The target is a putative bacterial endonuclease. Its binding site brings together the N-terminus, parts of nearby helices and strands, and an extended C-terminal tail.

Target sequence: MYYIYILRCQDNSLYIGITTDIKRRFHEHISKANKGAKYTKAHAVESIEFCMVCQNRSIASKMEYRLKTLSKKQKENLIQNHDNLKIYFQDQLDLSLYEIIQVNIE

Starting nanobody: EVQLVESGGGVVQPGGSLRLSCAASGFTYEIIGMYWYRQAAGIERELIASINRNGVIYYVDSVKGRFTISRDNSENTMYLQMNSLRAEDTGLYYCTALTTIITSSTGGEGAYWGQGTLVTVSS

In silico complex, binder last:
């Protein structure tokens, strides 16, 4: 399975990534170790704000790409109201391939 | 207590069939997907088949047309019917489940693994 996620950093910026293991990847991001992303080493990670799951890498990469095309305001709107996923992407993606999940890890 | 229990493994000849079962119990959150992984000796555990609550099914290319995943939601049980088995299908088979909520102690890949069920395909 593949996870597509949006992180909030302490400087209030947002980072989008994909992983096969959301718990491990989040801990890599917050640990400030060499295994984190270049961006999140420079911008301390605070939380996971949004997460989806799908079944393969190709489908995950399509959603990651689309999320990265959103403005900061559009990403904030998506975090606040998940119905915006349909508004933004129902004509570009088959949204039945994705599930929004809640991730509450410290 | 959350449990996933794999069963149905055994020794079979090439071309043979087995049916694996994964029984899920003790989940407090809704299960949105269930997954079969395979681990051969010296290889990392790999996803081979999955089914989500919308009925979307995935197979890795090496098992397509030979394996069939199904789920009985009334029993929280997932099945893997394995036909036309080959020597390369030998390995330890694990199931896992994804829920609507992942916490530090619950859900996610690797959160709930049993001992697995061994499948040996040998002539």
């Amino acid at each position: 399975m593949y996870y597509i996620y949006i992180l909030r950093c302490q400087d209030n910026s947002l980072y989008i990534g994909i992983t096969t293991d959301i718990k491990r990847r989040f801990h890599e991001h917050i640990s400030k170790a060499n295994k984190g992303a270049k961006y999140t080493k420079a911008h301390a990670v605070e939380s996971i704000e949004f997460c989806m799951v799908c079944q393969n890498r190709s489908i995950a990469s399509k959603m990651e790409y689309r999320l990265k095309t959103l403005s900061k305001k559009q990403k904030e709107n998506l975090i606040q109201n998940h119905d915006n996923l349909k508004i933004y992407f129902q004509d570009q993606l088959d949204l039945s391939l994705y599930e929004i999940i809640q991730v509450n890890i410290e | 207590e959350v449990q996933l229990v794999e069963s149905g493994g055994g020794v079979v000849q090439p071309g043979g069939s087995l049916r694996l079962s994964c029984a899920a119990s003790g989940f407090t959150y809704e299960i949105i997907g269930m997954y079969w992984y395979r681990q051969a000796a010296g290889i990392e555990r790999e996803l081979i088949a999955s089914i989500n609550r919308n009925g979307v099914i995935y197979y890795v290319d090496s098992v397509k047309g030979r394996f069939t995943i199904s789920r009985d939601n009334s029993e929280n049980t997932m099945y893997l019917q394995m036909n036309s088995l080959r020597a390369e299908d030998t390995g330890l088979y694990y199931c896992t489940a994804l829920t609507t909520i992942i916490t530090s102690s619950t859900g996610g890949e690797g959160a709930y693994w049993g001992q697995g069920t061994l499948v040996t395909v040998s002539s």

All structures and outcomes here are computed predictions, untested by experiment. Residues are numbered sequentially along each chain, without an antibody numbering scheme.

Initially, the nanobody's CDR2 loop meets target Q55 and E99, while CDR3 pairs with the tail's backbone and reaches target Y3 and K23. Each variant is built on the incumbent, the best design so far.

The T103Q/G107Y variant should bind less tightly than the starting design. Both original CDR3 residues hydrogen-bond to target K23 through their backbones. Larger side chains may disturb that arrangement, but the variant has no reliable pose to confirm it.

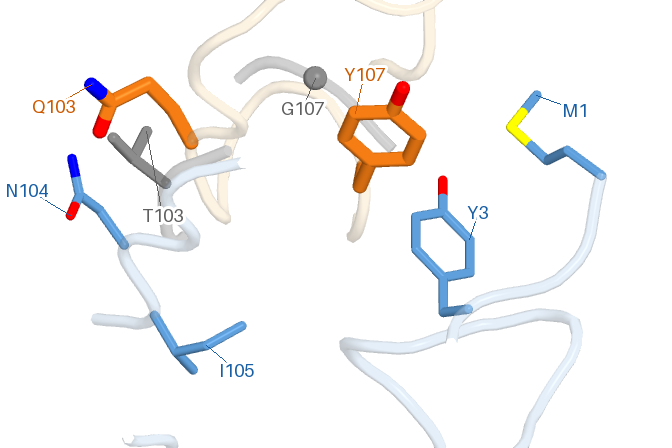
T103Q/G107Y near target Y3, N104 and I105, with old side chains gray, new ones orange and target residues blue. Here and below, any dashes link polar atoms that lie close in one sampled model; the description keeps to bonds found in a majority of the models.

When I102V/S104Y is introduced, predicted binding holds steady. In CDR3, valine keeps the backbone pairing with target Q102 and N104 but loses isoleucine's packing. The tyrosine may compensate, hydrogen-bonding to target Y3 and lying against I22, K23, V103 and I105. The starting design remains the incumbent.

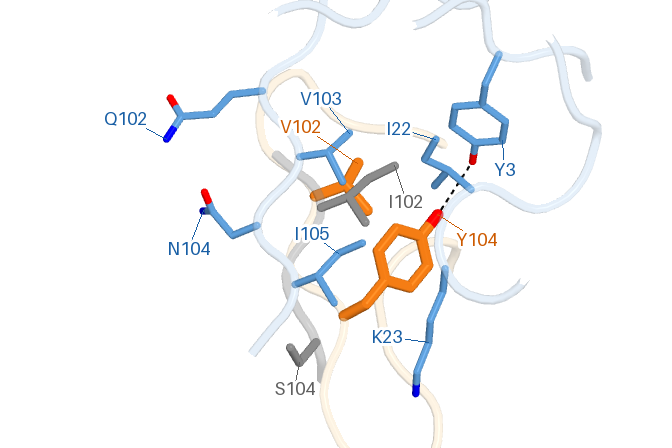
I102V/S104Y beside target Y3, I22, K23 and V103.

The interface after R53K/I101H/I102N is plausibly less stable, and the model cannot place the binder with confidence. Binder I101 only grazes the target, but R53 forms a salt bridge with target E99, and I102 nestles against target Y3, I101 and V103. Polar asparagine probably suits that greasy patch poorly.

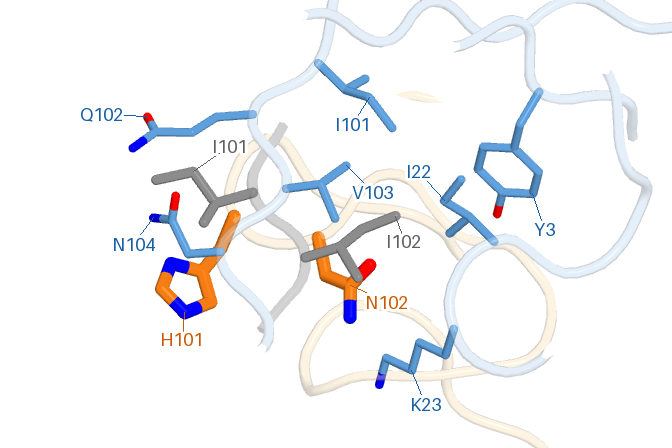
I101H/I102N laid onto the earlier design's pose, near target Y3, Q102 and V103.

In the computational screen, I51L/Y58W is predicted to leave binding about unchanged. In CDR2, position 51 gives up only a glancing contact, while tryptophan rests against target Q55 as tyrosine does, suggesting that either aromatic ring serves. Neither replacement is kept.

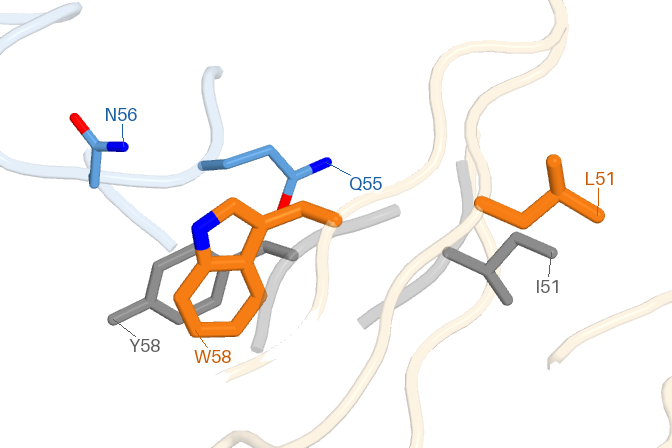
I51L/Y58W with target Q55 and N56.

Consider R53I/V56A: predicted affinity is lowered. Isoleucine cannot reproduce the CDR2 arginine's salt bridge to target E99. Binder V56 bonds to target Q55 through its backbone, which alanine could also do, but no dependable pose emerges to show whether it does.

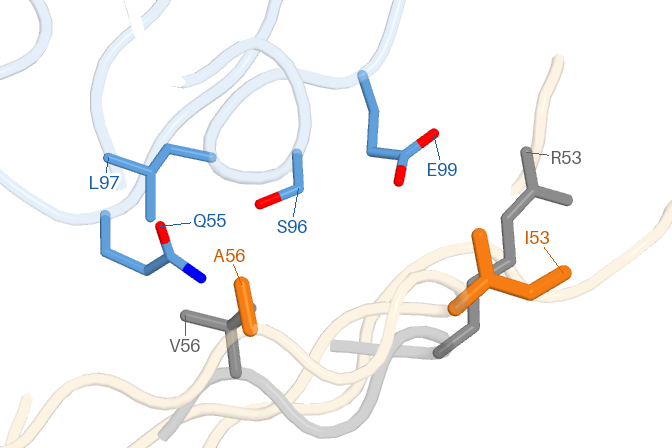
R53I/V56A near target Q55, L97 and E99.

The S105W/E109K variant is expected to bind less tightly than the incumbent. In CDR3, S105 has no lasting target contact, while the E109 backbone bonds to target Y3. Added bulk or reversed charge could unsettle the loop, though the variant's placement is too uncertain to say.

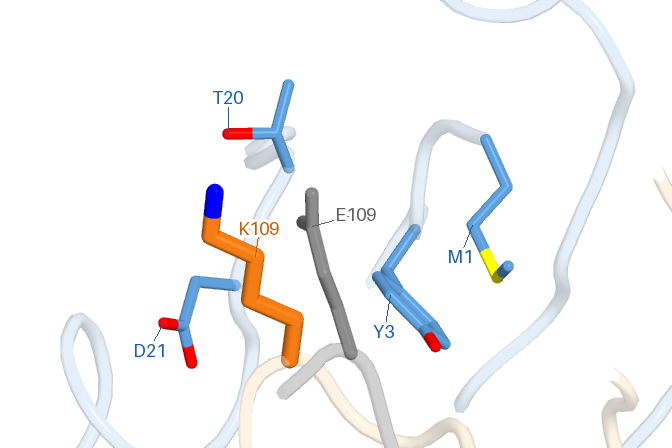
E109K near target Y3, T20 and D21.

When I32V/N52L/S104E is introduced, predicted binding improves, and this variant becomes the incumbent. Binder E104 keeps serine's bond to the target E106 backbone, adds hydrogen bonds to target K23 and H27, and lies against I105. Binder L52 settles against target Q55, while V32 in CDR1 eases away from target E99. Glutamate's longer reach may help, but its contribution is not isolated.

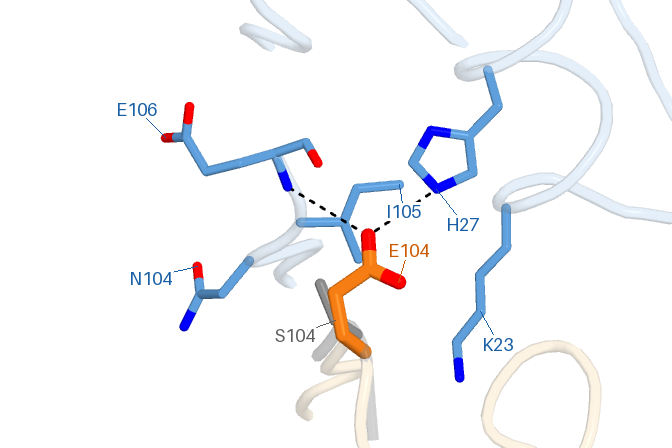
S104E among target K23, H27, I105 and E106.

The interface after I51L/I102T is plausibly far less stable, with no trustworthy pose. Because I51L appeared earlier in a neutral variant, suspicion falls on binder position 102. Threonine resembles the tolerated valine in shape, but would bring a hydroxyl into the hydrophobic patch that isoleucine covers.

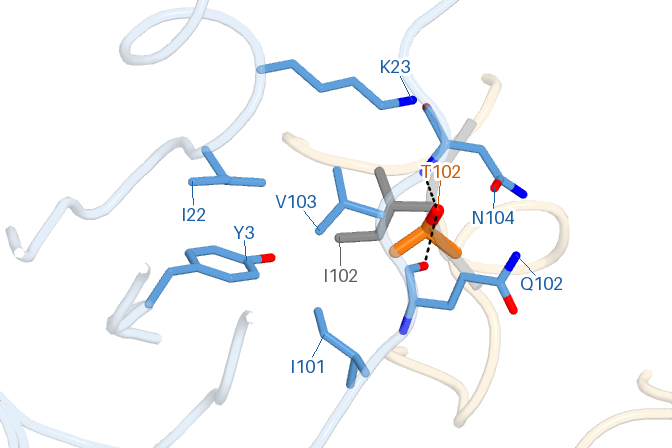
I102T beside target Y3, K23, I101 and V103.

The screen predicts that L98V/G108W strengthens binding, and both CDR3 replacements carry forward. Valine keeps leucine's contact with target M1 but gives up Y3 and V53, and tryptophan merely brushes target D21. The benefit may be indirect: binder Y37 now presses against target M1, L52 reaches target L97, and the G110 backbone bonds to target Y3.

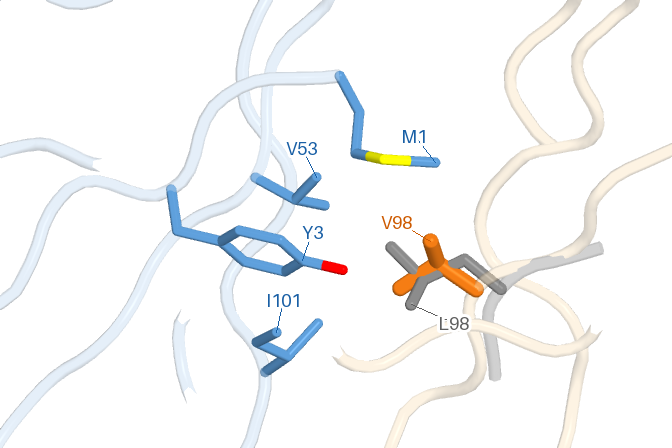
L98V with target M1, Y3 and V53.

Consider R53Y/E109L, which sharply lowers predicted affinity. Tyrosine removes the positive charge facing target E99, and leucine puts a hydrophobic group where the binder's glutamate lies against target D21. Either could be costly, and without a credible pose the two cannot be separated.

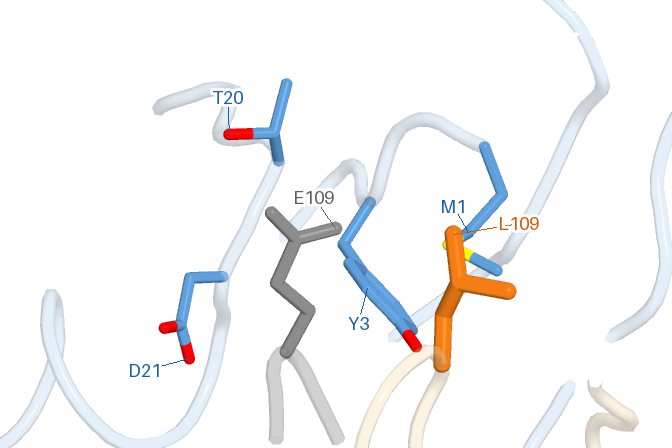
E109L laid onto the earlier design's pose, near target Y3 and D21.

The R53K/T106E variant should bind far less tightly than the incumbent. Lysine still touches target E99 but loses the salt bridge, suggesting that arginine's geometry matters as well as its charge. Binder position 106 also loses its backbone bond to target K23. A new salt bridge from binder E104 to that lysine apparently cannot compensate.

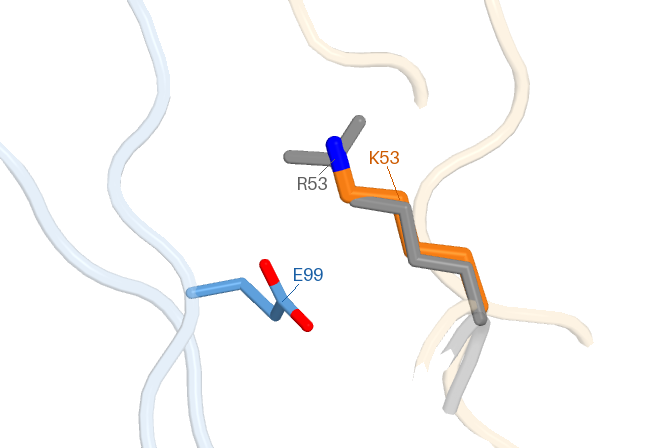
R53K beside target E99.

With E30P/T106S/W108P introduced, modelled binding holds steady and the incumbent stays. Serine preserves threonine's backbone bond to target K23, and both prolines replace binder residues with little or no target contact. Losing W108 without evident cost hints that its ring is dispensable.

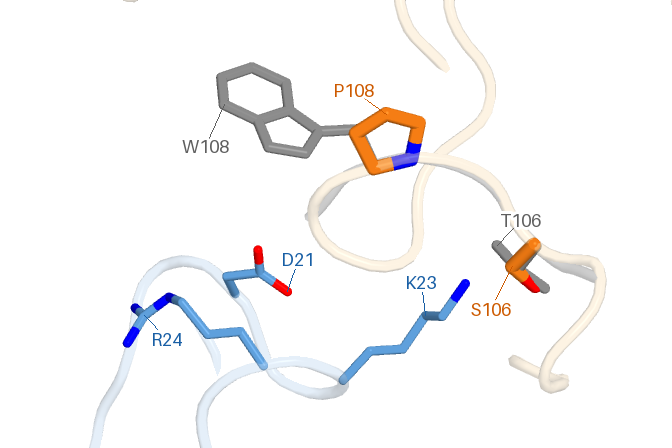
T106S/W108P near target D21, K23 and R24.

The modelled interface after S105D/G110S/A111S is plausibly less stable. Binder S110 bonds to target D21 in place of glycine's backbone bond to Y3, and binder E109 loses its own bond to that tyrosine. The other two replacements make little or no contact, so the loosened hold on target Y3 is a likely cause.

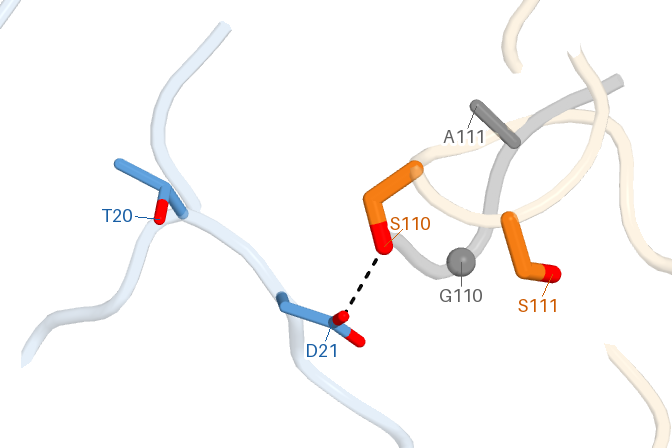
G110S/A111S near target T20 and D21, with the old binder laid onto the new pose.

In the screen, L52N/E109G is predicted to strengthen binding, giving a new incumbent. The restored asparagine trades leucine's packing for a hydrogen bond to the target S96 backbone, and neighboring binder N54 bonds to target E99. Glycine keeps the backbone bond to target Y3 while removing a negative charge beside D21, which may relieve repulsion.

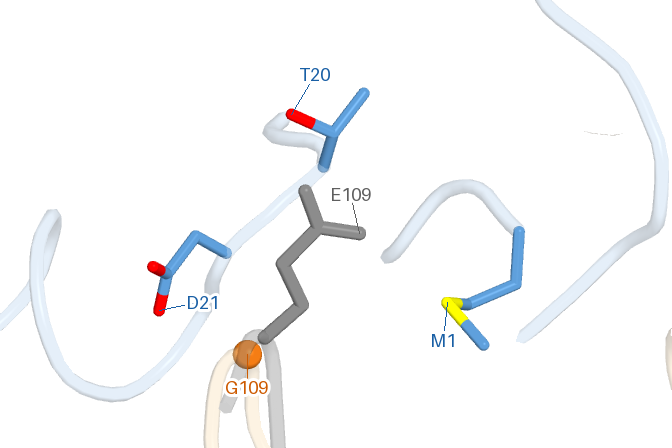
E109G with target M1, T20 and D21.

Consider I51V/I101L/G107L: relative to the incumbent, predicted affinity is lowered. Binder positions 51 and 107 still only skim target Q55 and K23, respectively, while L101 gains packing against target Q102. These contacts do not explain the decline.

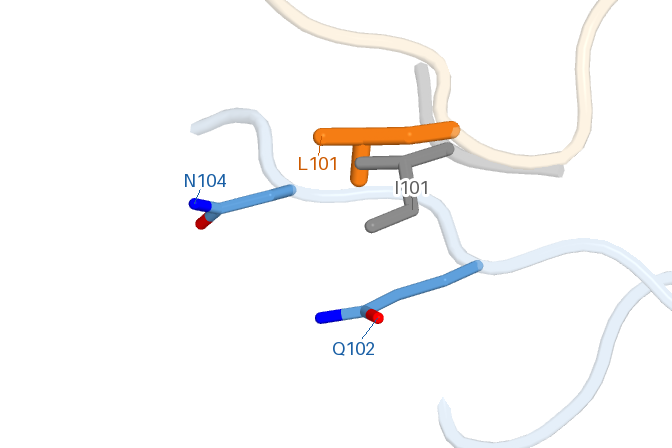
I101L beside target Q102 and N104.

The T103V/G109L variant is expected to bind far less tightly. Binder position 103 stays at the fringe of the interface, while L109 retains the backbone bond to target Y3 and presses against D21. Covering that carboxylate with a hydrophobic group, or losing glycine's flexibility, may be costly, although the valine could contribute too.

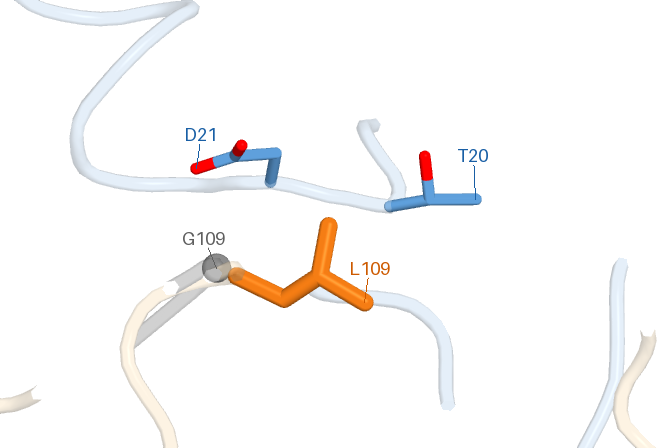
G109L beside target T20 and D21.

The best design overall carries I32V/L98V/S104E/G108W/E109G, with position 52 back at its original asparagine. It is predicted to bind far better than the start, and its interface is modelled with confidence.

Final nanobody: EVQLVESGGGVVQPGGSLRLSCAASGFTYEIVGMYWYRQAAGIERELIASINRNGVIYYVDSVKGRFTISRDNSENTMYLQMNSLRAEDTGLYYCTAVTTIITESTGWGGAYWGQGTLVTVSS

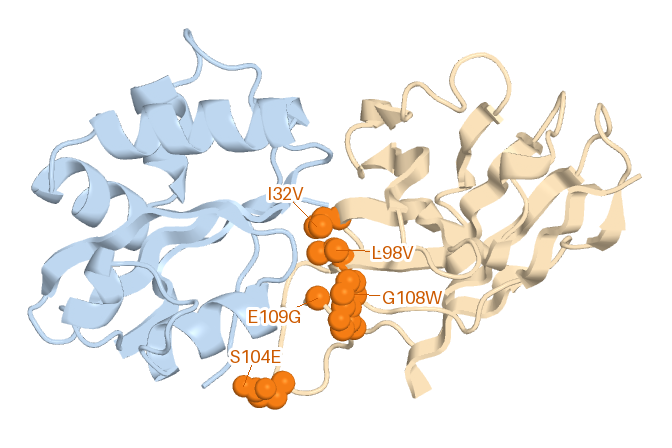
The final complex, with the target pale blue, the binder pale orange and side chains that differ from the start as orange spheres.

The predictions favor a binder whose CDR3 runs along the target's tail, with T100 and I102 pairing backbone to backbone with target Q102 and N104. Binder position 102 appears to need a hydrophobic side chain, while 104 accommodates a longer one, such as glutamate, that reaches target I105. The loop's backbone also holds target K23 through positions 104 and 106, and target Y3 through 109 and 110, where glycines are favored. Binder Y35, Y37 and V98 supply aromatic and aliphatic surfaces around target M1.

In CDR2, the favored pattern is arginine at 53 facing target E99, asparagines at 52 and 54 bonding to the target S96 backbone, and serine at 50 and an aromatic ring at 58 meeting target Q55. Because the replacements come in groups, these individual preferences remain inferences. Even so, the predictions consistently disfavor variants that replace R53, make position 102 polar, or put leucine or lysine at 109.